# Mutations in a minibinder against a Brevundimonas winged helix-turn-helix domain-containing protein

Target sequence: MTETSFQLWFRLRSPKGAIGPGKVRLLEAVRETGSLSAAARTQGMSYRRAWQLVDDARTAAGCALIATTQGGRGGGGASLTAAGAQLVDEYRRLEAAMNALAHDALARIDALNEEG

Starting binder: SEEGEIVIKLISPKELSEEEREVFAEIGKELAKFAVKELGMPPVFEEVEWKDNRVLVRAILEDLEDEEEEEEEEE

The predicted pose of the binder on its target:
Amino acid sequence: MTETSFQLWFRLRSPKGAIGPGKVRLLEAVRETGSLSAAARTQGMSYRRAWQLVDDARTAAGCALIATTQGGRGGGGASLTAAGAQLVDEYRRLEAAMNALAHDALARIDALNEEG
Amino acid sequence: SEEGEIVIKLISPKELSEEEREVFAEIGKELAKFAVKELGMPPVFEEVEWKDNRVLVRAILEDLEDEEEEEEEEE
Repeated sequence: MTETSFQLWFRLRSPKGAIGPGKVRLLEAVRETGSLSAAARTQGMSYRRAWQLVDDARTAAGCALIATTQGGRGGGGASLTAAGAQLVDEYRRLEAAMNALAHDALARIDALNEEG
Repeated sequence: SEEGEIVIKLISPKELSEEEREVFAEIGKELAKFAVKELGMPPVFEEVEWKDNRVLVRAILEDLEDEEEEEEEEE
């Protein structure tokens, strides 16, 4: 049983910027935690850097990906816009499809790497 | 003109032999073609780069409505 493994990483670039796994993980963390501050902490980055990534992602996508509330300072929340949720979902769907394709292809090619 | 691209990395937990790198490169190319089709644009150019335990594949997502088609006919 010779199962070759790998990690898939991909990034989509346009003239306006790029969307890669780091920005997607941060957006997912915002959805899960309801707070950019908490999301940044789960990703091991400062709040300021998290805002930079969110702004970079907004620029790359051409639309707002996060909605914030101004209820209480320091207590305000954050959530994904409809576009933000769609972006994350489509990114993960594409990732899953590519992983499935790669495993199929690798299984057929692994027969060439058999050794006794 | 500036066009989009997709960059794909296949990262092995083990060091890759030369033969294994070629296999990963072919898989990366197929993934790039698949991704570009899912995004609705065919790739114009593919580039493969090897480094240590990873293979990098880059596919250019280009809408052929601009000058590049005319540049190819410069002869």

All structures and outcomes were computed rather than measured, with each effect judged by a prediction model's score for the interface.

## Step 1: Ile6 to Glu and Leu31 to Asn

Ile6, in the binder's first strand, lay against target Leu12, while Leu31, in its first helix, touched target Met98, Leu101 and Ala102. The variant was far inferior by the score, and the starting design remained the running best. No reliable pose emerged, plausibly because polar groups suited these nonpolar surfaces poorly.

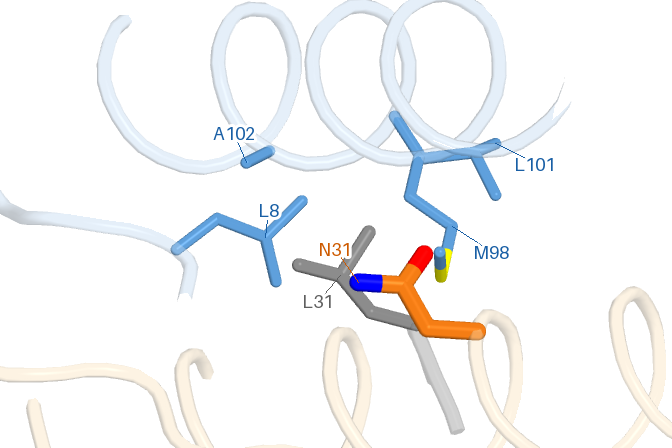
Leu31 to Asn beside target Met98, Leu101 and Ala102, with the old side chain gray, the new one orange and target residues blue. Each close-up shows one of several predicted models, with close polar atoms joined by dashes; only those that persist from model to model count as bonds in the text.

## Step 2: Glu5 to Ile and Ile8 to Met

In the binder's strand, Glu5 met target Arg13 through packing, a salt bridge and a backbone hydrogen bond; Ile8 only grazed target Leu8, Trp9, Phe10 and Met98. The pair proved inferior and was dropped. Met8 reached target Phe10, but Ile5 kept only the backbone bond, and binder Val7 lost target Trp9. The missing salt bridge may have contributed, though neither mutation was tested alone.

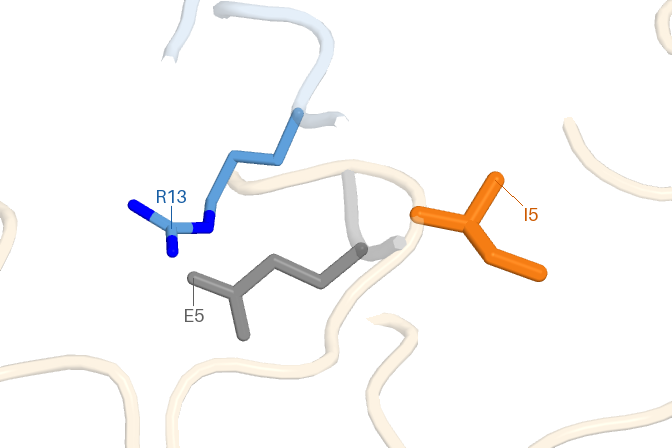
Glu5 to Ile beside target Arg13.

## Step 3: Pro13 to Phe and Ile27 to Val

The binder's loop residue Pro13 brushed target Ser5 and Phe6, and its helical Ile27 rested on target Ala102 and Leu106. The score was essentially unchanged, so neither mutation was kept. Phe13 gained a backbone hydrogen bond to target Ser5 and packed along target residues 5 to 7, while Val27 traded target Leu106 for Ala105. The added contacts brought no net benefit.

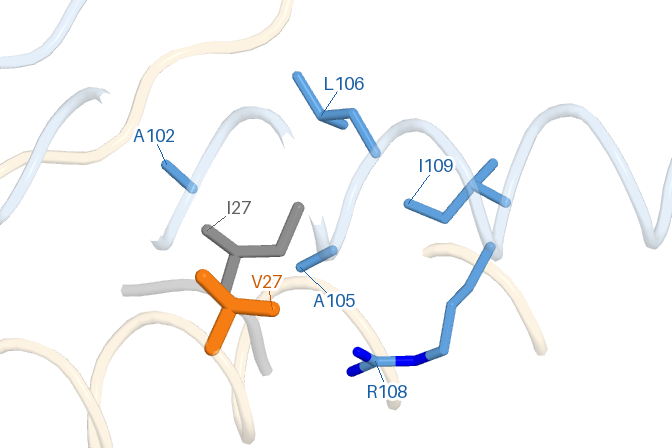
Ile27 to Val near target Ala102, Ala105 and Leu106.

## Step 4: Lys9 to Gly and Ile11 to Val

Binder Lys9 and Ile11 formed backbone hydrogen bonds with target Trp9 and Gln7, respectively, and Lys9 also lay against the tryptophan. The variant scored level with the running best and was set aside. Both bonds survived, and binder Leu56 now touched target Trp9, suggesting that strand pairing mattered more than these side chains.

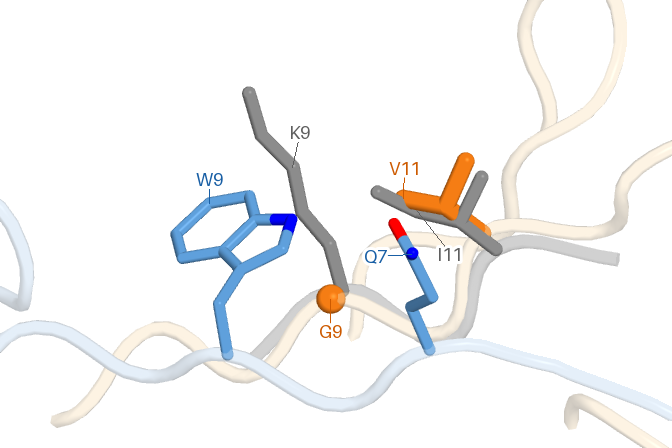
Lys9 to Gly and Ile11 to Val opposite target Trp9 and Gln7.

## Step 5: Lys9 to Trp and Leu39 to Tyr

Binder Lys9 paired with target Trp9, whereas the helical Leu39 scarcely reached target Leu12. By the score this design was inferior, and it was discarded. The new tryptophan kept the lysine's contacts, but Tyr39 found no steady partner. Binder Val7 lost target Trp9 and binder Glu38 lost target Leu94, so the bulkier rings may have disturbed neighbouring packing.

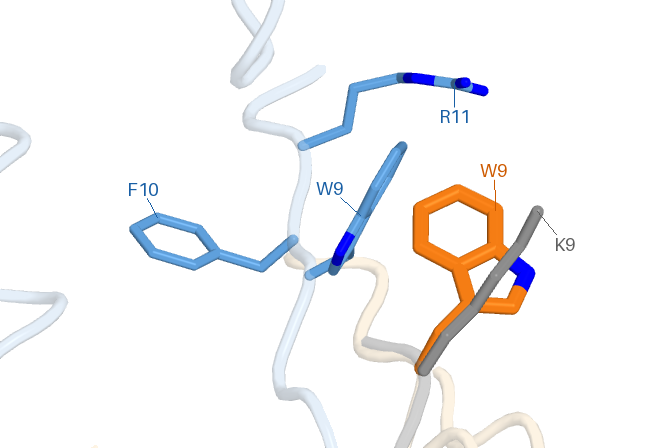
Lys9 to Trp near target Trp9, Phe10 and Arg11.

## Step 6: Glu19 to Lys and Asp66 to Glu

Glu19, in the binder's helix, skimmed target Leu112 and Asn113, and Asp66, in a loop, had no lasting target contact. The score hardly moved, and the running best stood. Lys19 leaned on target Asn113 and Glu66 remained unengaged, consistent with both positions being peripheral.

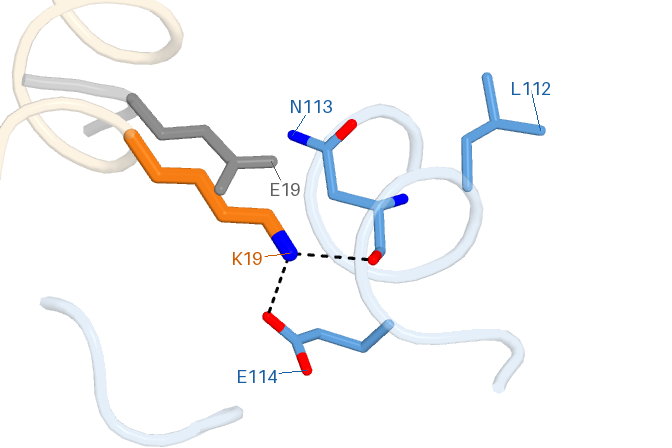
Glu19 to Lys near target Leu112, Asn113 and Glu114.

## Step 7: Phe34 to His and Glu38 to Tyr

On the binder's helix, Phe34 covered target Leu94, Ala97, Met98 and Leu101, while Glu38 touched target Leu94 and formed a salt bridge with target Arg93. The result was inferior and was not retained. His34 held only target Ala97 and Leu101, and Tyr38 only target Leu94. Reduced nonpolar coverage, the lost charge pair, or both could account for this.

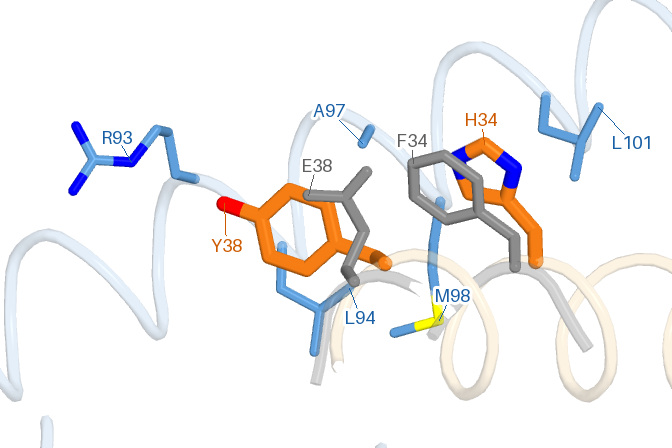
Phe34 to His and Glu38 to Tyr against target Arg93, Leu94, Ala97, Met98 and Leu101.

## Step 8: Val7 to Asn and Ile8 to Val

Binder Val7 touched target Trp9 and shared a backbone hydrogen bond with target Arg11; binder Ile8 made only glancing contacts. The variant was comparable by the score and was not adopted. Asn7 kept the bond but lost the tryptophan, while Val8 settled against target Met98. These changes may have been minor or may have cancelled.

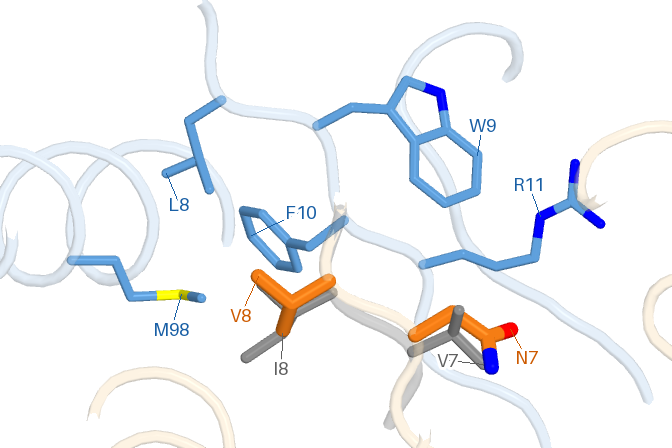
Val7 to Asn and Ile8 to Val near target Trp9, Arg11 and Met98.

## Step 9: Phe24 to Asn and Ile27 to Phe

In the binder's helix, Phe24 contacted target Thr4 and Phe6, and Ile27 contacted target Ala102 and Leu106. Far inferior by the score, this pair was rejected. The model could not place the binder with confidence. Removing one ring may have left a gap, and adding the other may have crowded the target helix.

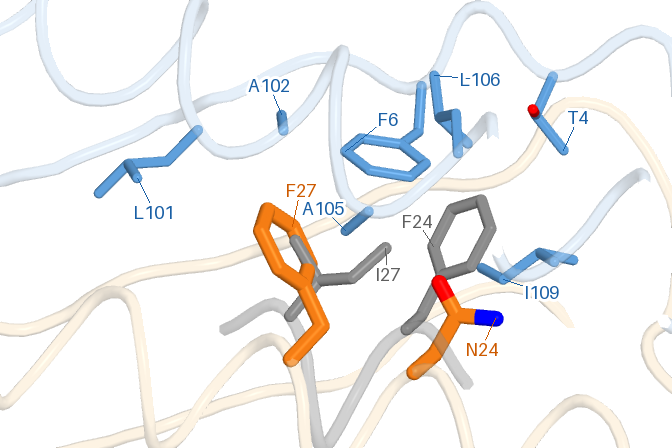
Phe24 to Asn and Ile27 to Phe near target Thr4, Phe6, Ala102 and Leu106.

## Step 10: Leu10 to Trp and Leu39 to Lys

Leu10, in the binder's strand, rested on target Phe6, and binder Leu39 lay just within reach of target Leu12. The variant was far inferior, leaving the running best unchanged. No dependable pose was obtained; tryptophan may have been too large, or lysine's charge unwelcome near a nonpolar surface.

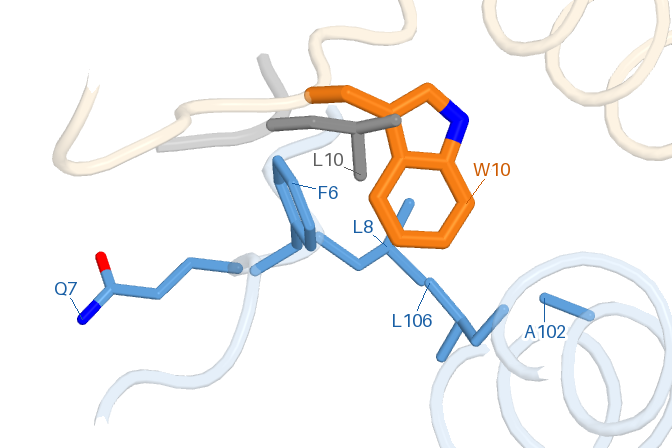
Leu10 to Trp near target Phe6, Leu8, Ala102 and Leu106.

## Step 11: Val7 to Glu and Ile27 to Thr

Binder Val7 sat against target Trp9, backbone-bonded to target Arg11, and binder Ile27 touched target Ala102 and Leu106. This design was superior by the score and became the running best. Glu7 kept the backbone bond and formed salt bridges with target Arg11 and Arg13. Thr27 added target Ala105, while binder Glu20 and Val23 gained target Ile109 and Leu106, respectively. Complementary charge and closer helix packing were both plausible causes.

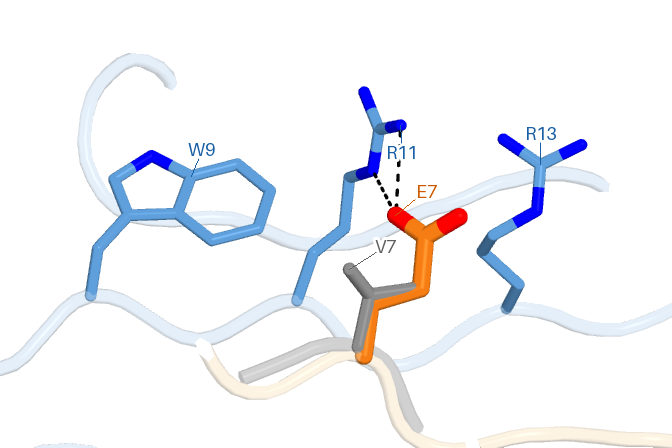
Val7 to Glu near target Trp9, Arg11 and Arg13.

## Step 12: Phe24 to Tyr and Ala35 to Val

In the new running best, the binder's helical Phe24 touched target Thr4, Phe6, Leu106 and Ile109, and its Ala35 touched target Leu94. The pair scored as superior, and both mutations were carried forward. Tyr24 kept only target Leu106 and Ile109, while Val35 and binder Ile8 engaged target Met98. Binder Glu7 lost its bridge to target Arg13, and binder Phe34 and Leu39 lost target Leu94. Better enclosure of the methionine may have helped, but these mixed changes did not clearly explain the gain.

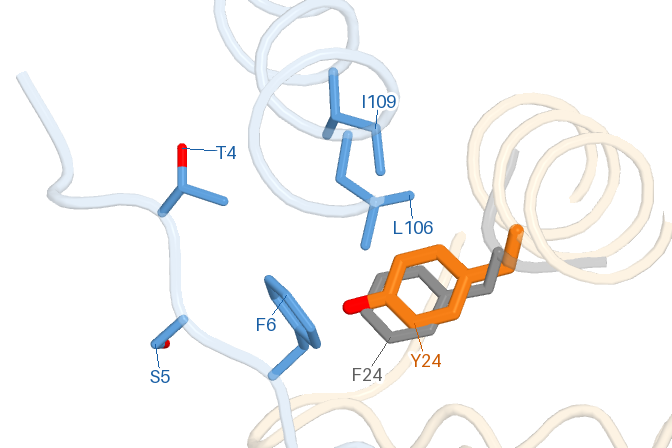
Phe24 to Tyr near target Thr4, Phe6, Leu106 and Ile109.

## Step 13: Glu5 to Met and Glu7 to Tyr

Binder Glu5 and Glu7 formed salt bridges and backbone hydrogen bonds with target Arg13 and Arg11, respectively. The score was about the same, and the glutamates were retained. Both bridges vanished, but the backbone bonds persisted and Tyr7 lay against target Trp9 and Arg11. Aromatic packing may have compensated, so charge pairing here appeared replaceable.

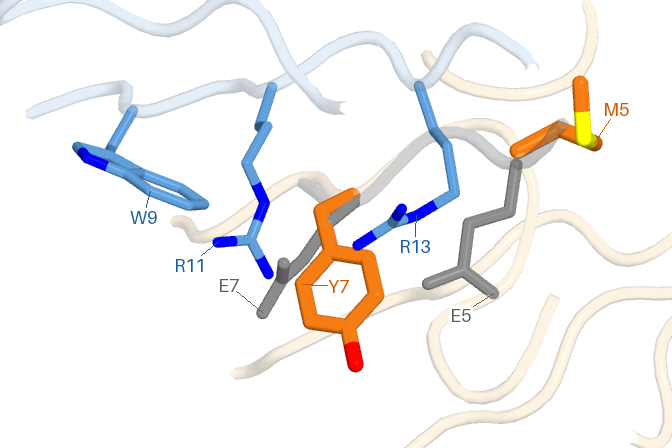
Glu5 to Met and Glu7 to Tyr near target Trp9, Arg11 and Arg13.

## Step 14: Ile8 to Thr and Leu10 to Ser

From the binder's strand, Ile8 reached target Met98 and Leu10 reached target Phe6 and Leu8. The score placed the variant far below the running best, and this inferior design was dropped. Its pose was uncertain, perhaps because small hydroxyl-bearing side chains filled this hydrophobic region poorly.

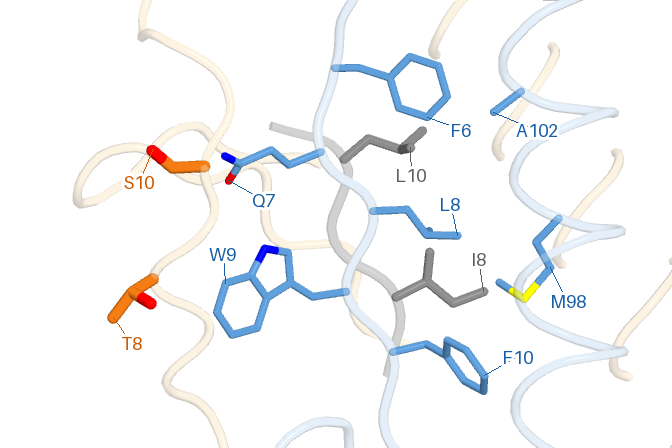
Ile8 to Thr and Leu10 to Ser, laid onto the earlier design's pose, near target Phe6, Leu8 and Met98.

## Step 15: Glu7 to Thr and Met41 to Arg

Binder Glu7 paired with target Arg11 by both backbone and charge, while the loop residue Met41 had no steady target partner. The combination was inferior and went no further. Thr7 kept the backbone bond and touched target Trp9, but lost the salt bridge; Arg41 stayed unengaged. Threonine may have compensated less well than tyrosine, although an indirect effect of Arg41 could not be excluded.

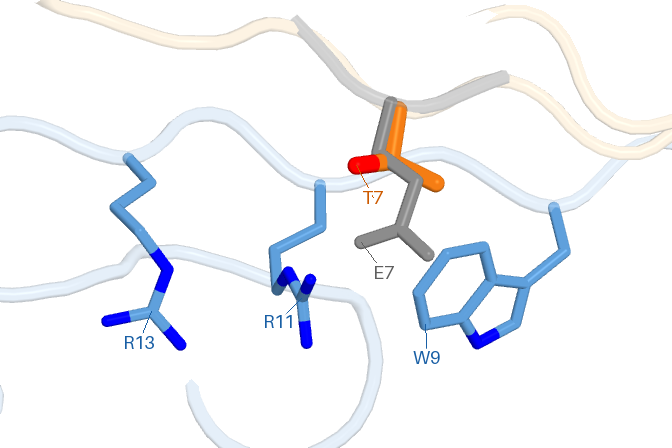
Glu7 to Thr near target Trp9, Arg11 and Arg13.

## Step 16: Leu10 to Glu and Phe34 to Ile

Binder Leu10 contacted target Phe6 and Leu8, and binder Phe34 spanned target Ala97, Met98 and Leu101. This variant was far inferior by the score and was discarded. No trustworthy pose was found. Burying a carboxylate was probably costly, and isoleucine may have covered less than the ring did.

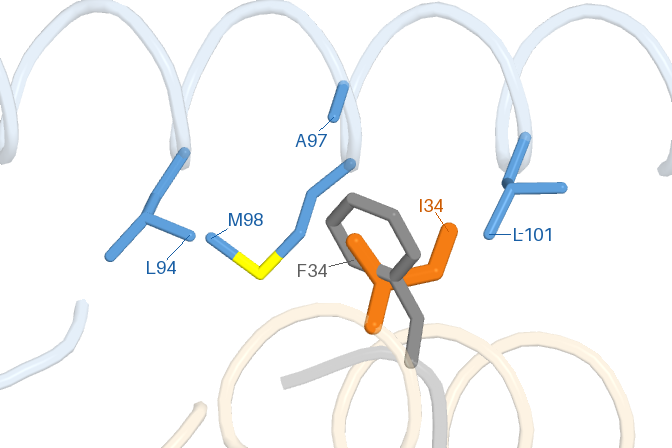
Phe34 to Ile near target Leu94, Ala97, Met98 and Leu101.

## The overall best design

The design from step 12 was the overall best, carrying Val7 to Glu, Phe24 to Tyr, Ile27 to Thr and Ala35 to Val. It was far superior to the start by the score, and its interface was predicted with confidence.

Final binder: SEEGEIEIKLISPKELSEEEREVYAETGKELAKFVVKELGMPPVFEEVEWKDNRVLVRAILEDLEDEEEEEEEEE

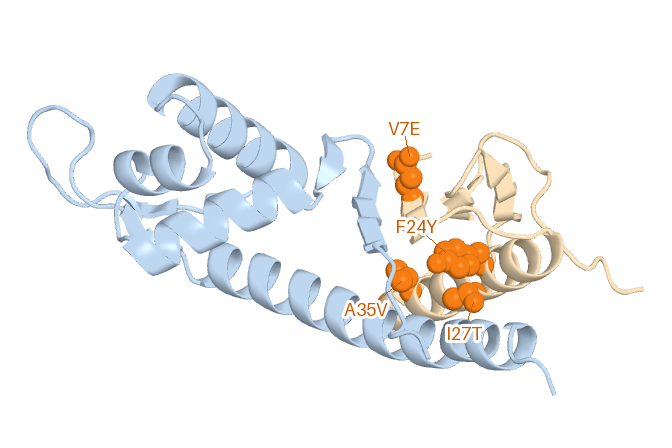
The whole final complex, with the target pale blue, the binder pale orange and side chains that differ from the start as orange spheres.

## What the predictions favored

The predictions favored a binder strand whose positions 5, 7, 9 and 11 paired through the backbone with target Arg13, Arg11, Trp9 and Gln7. Glutamates at binder positions 5 and 7 suited the arginines, though methionine and tyrosine together did about as well. The intervening Ile6, Ile8 and Leu10 supplied aliphatic side chains for target Leu12, Met98, Phe6 and Leu8.

On the binder's helix, the favored arrangement was an aromatic residue at 24 against target Leu106 and Ile109, and a compact one at 27 against target Ala102, Ala105 and Leu106. Binder Leu31, Phe34 and Val35 gave hydrophobic cover around target Met98 and Leu101, and binder Glu38 paired with target Arg93.

Because mutations came in pairs, the cautions remained inferences. The predictions disfavored variants with polar residues at binder positions 6, 8, 10 or 31, asparagine at 24, large rings at 9, 10 or 27, or replacements for Phe34 or Leu39. Every variant that altered binder Leu10 was far inferior by the score.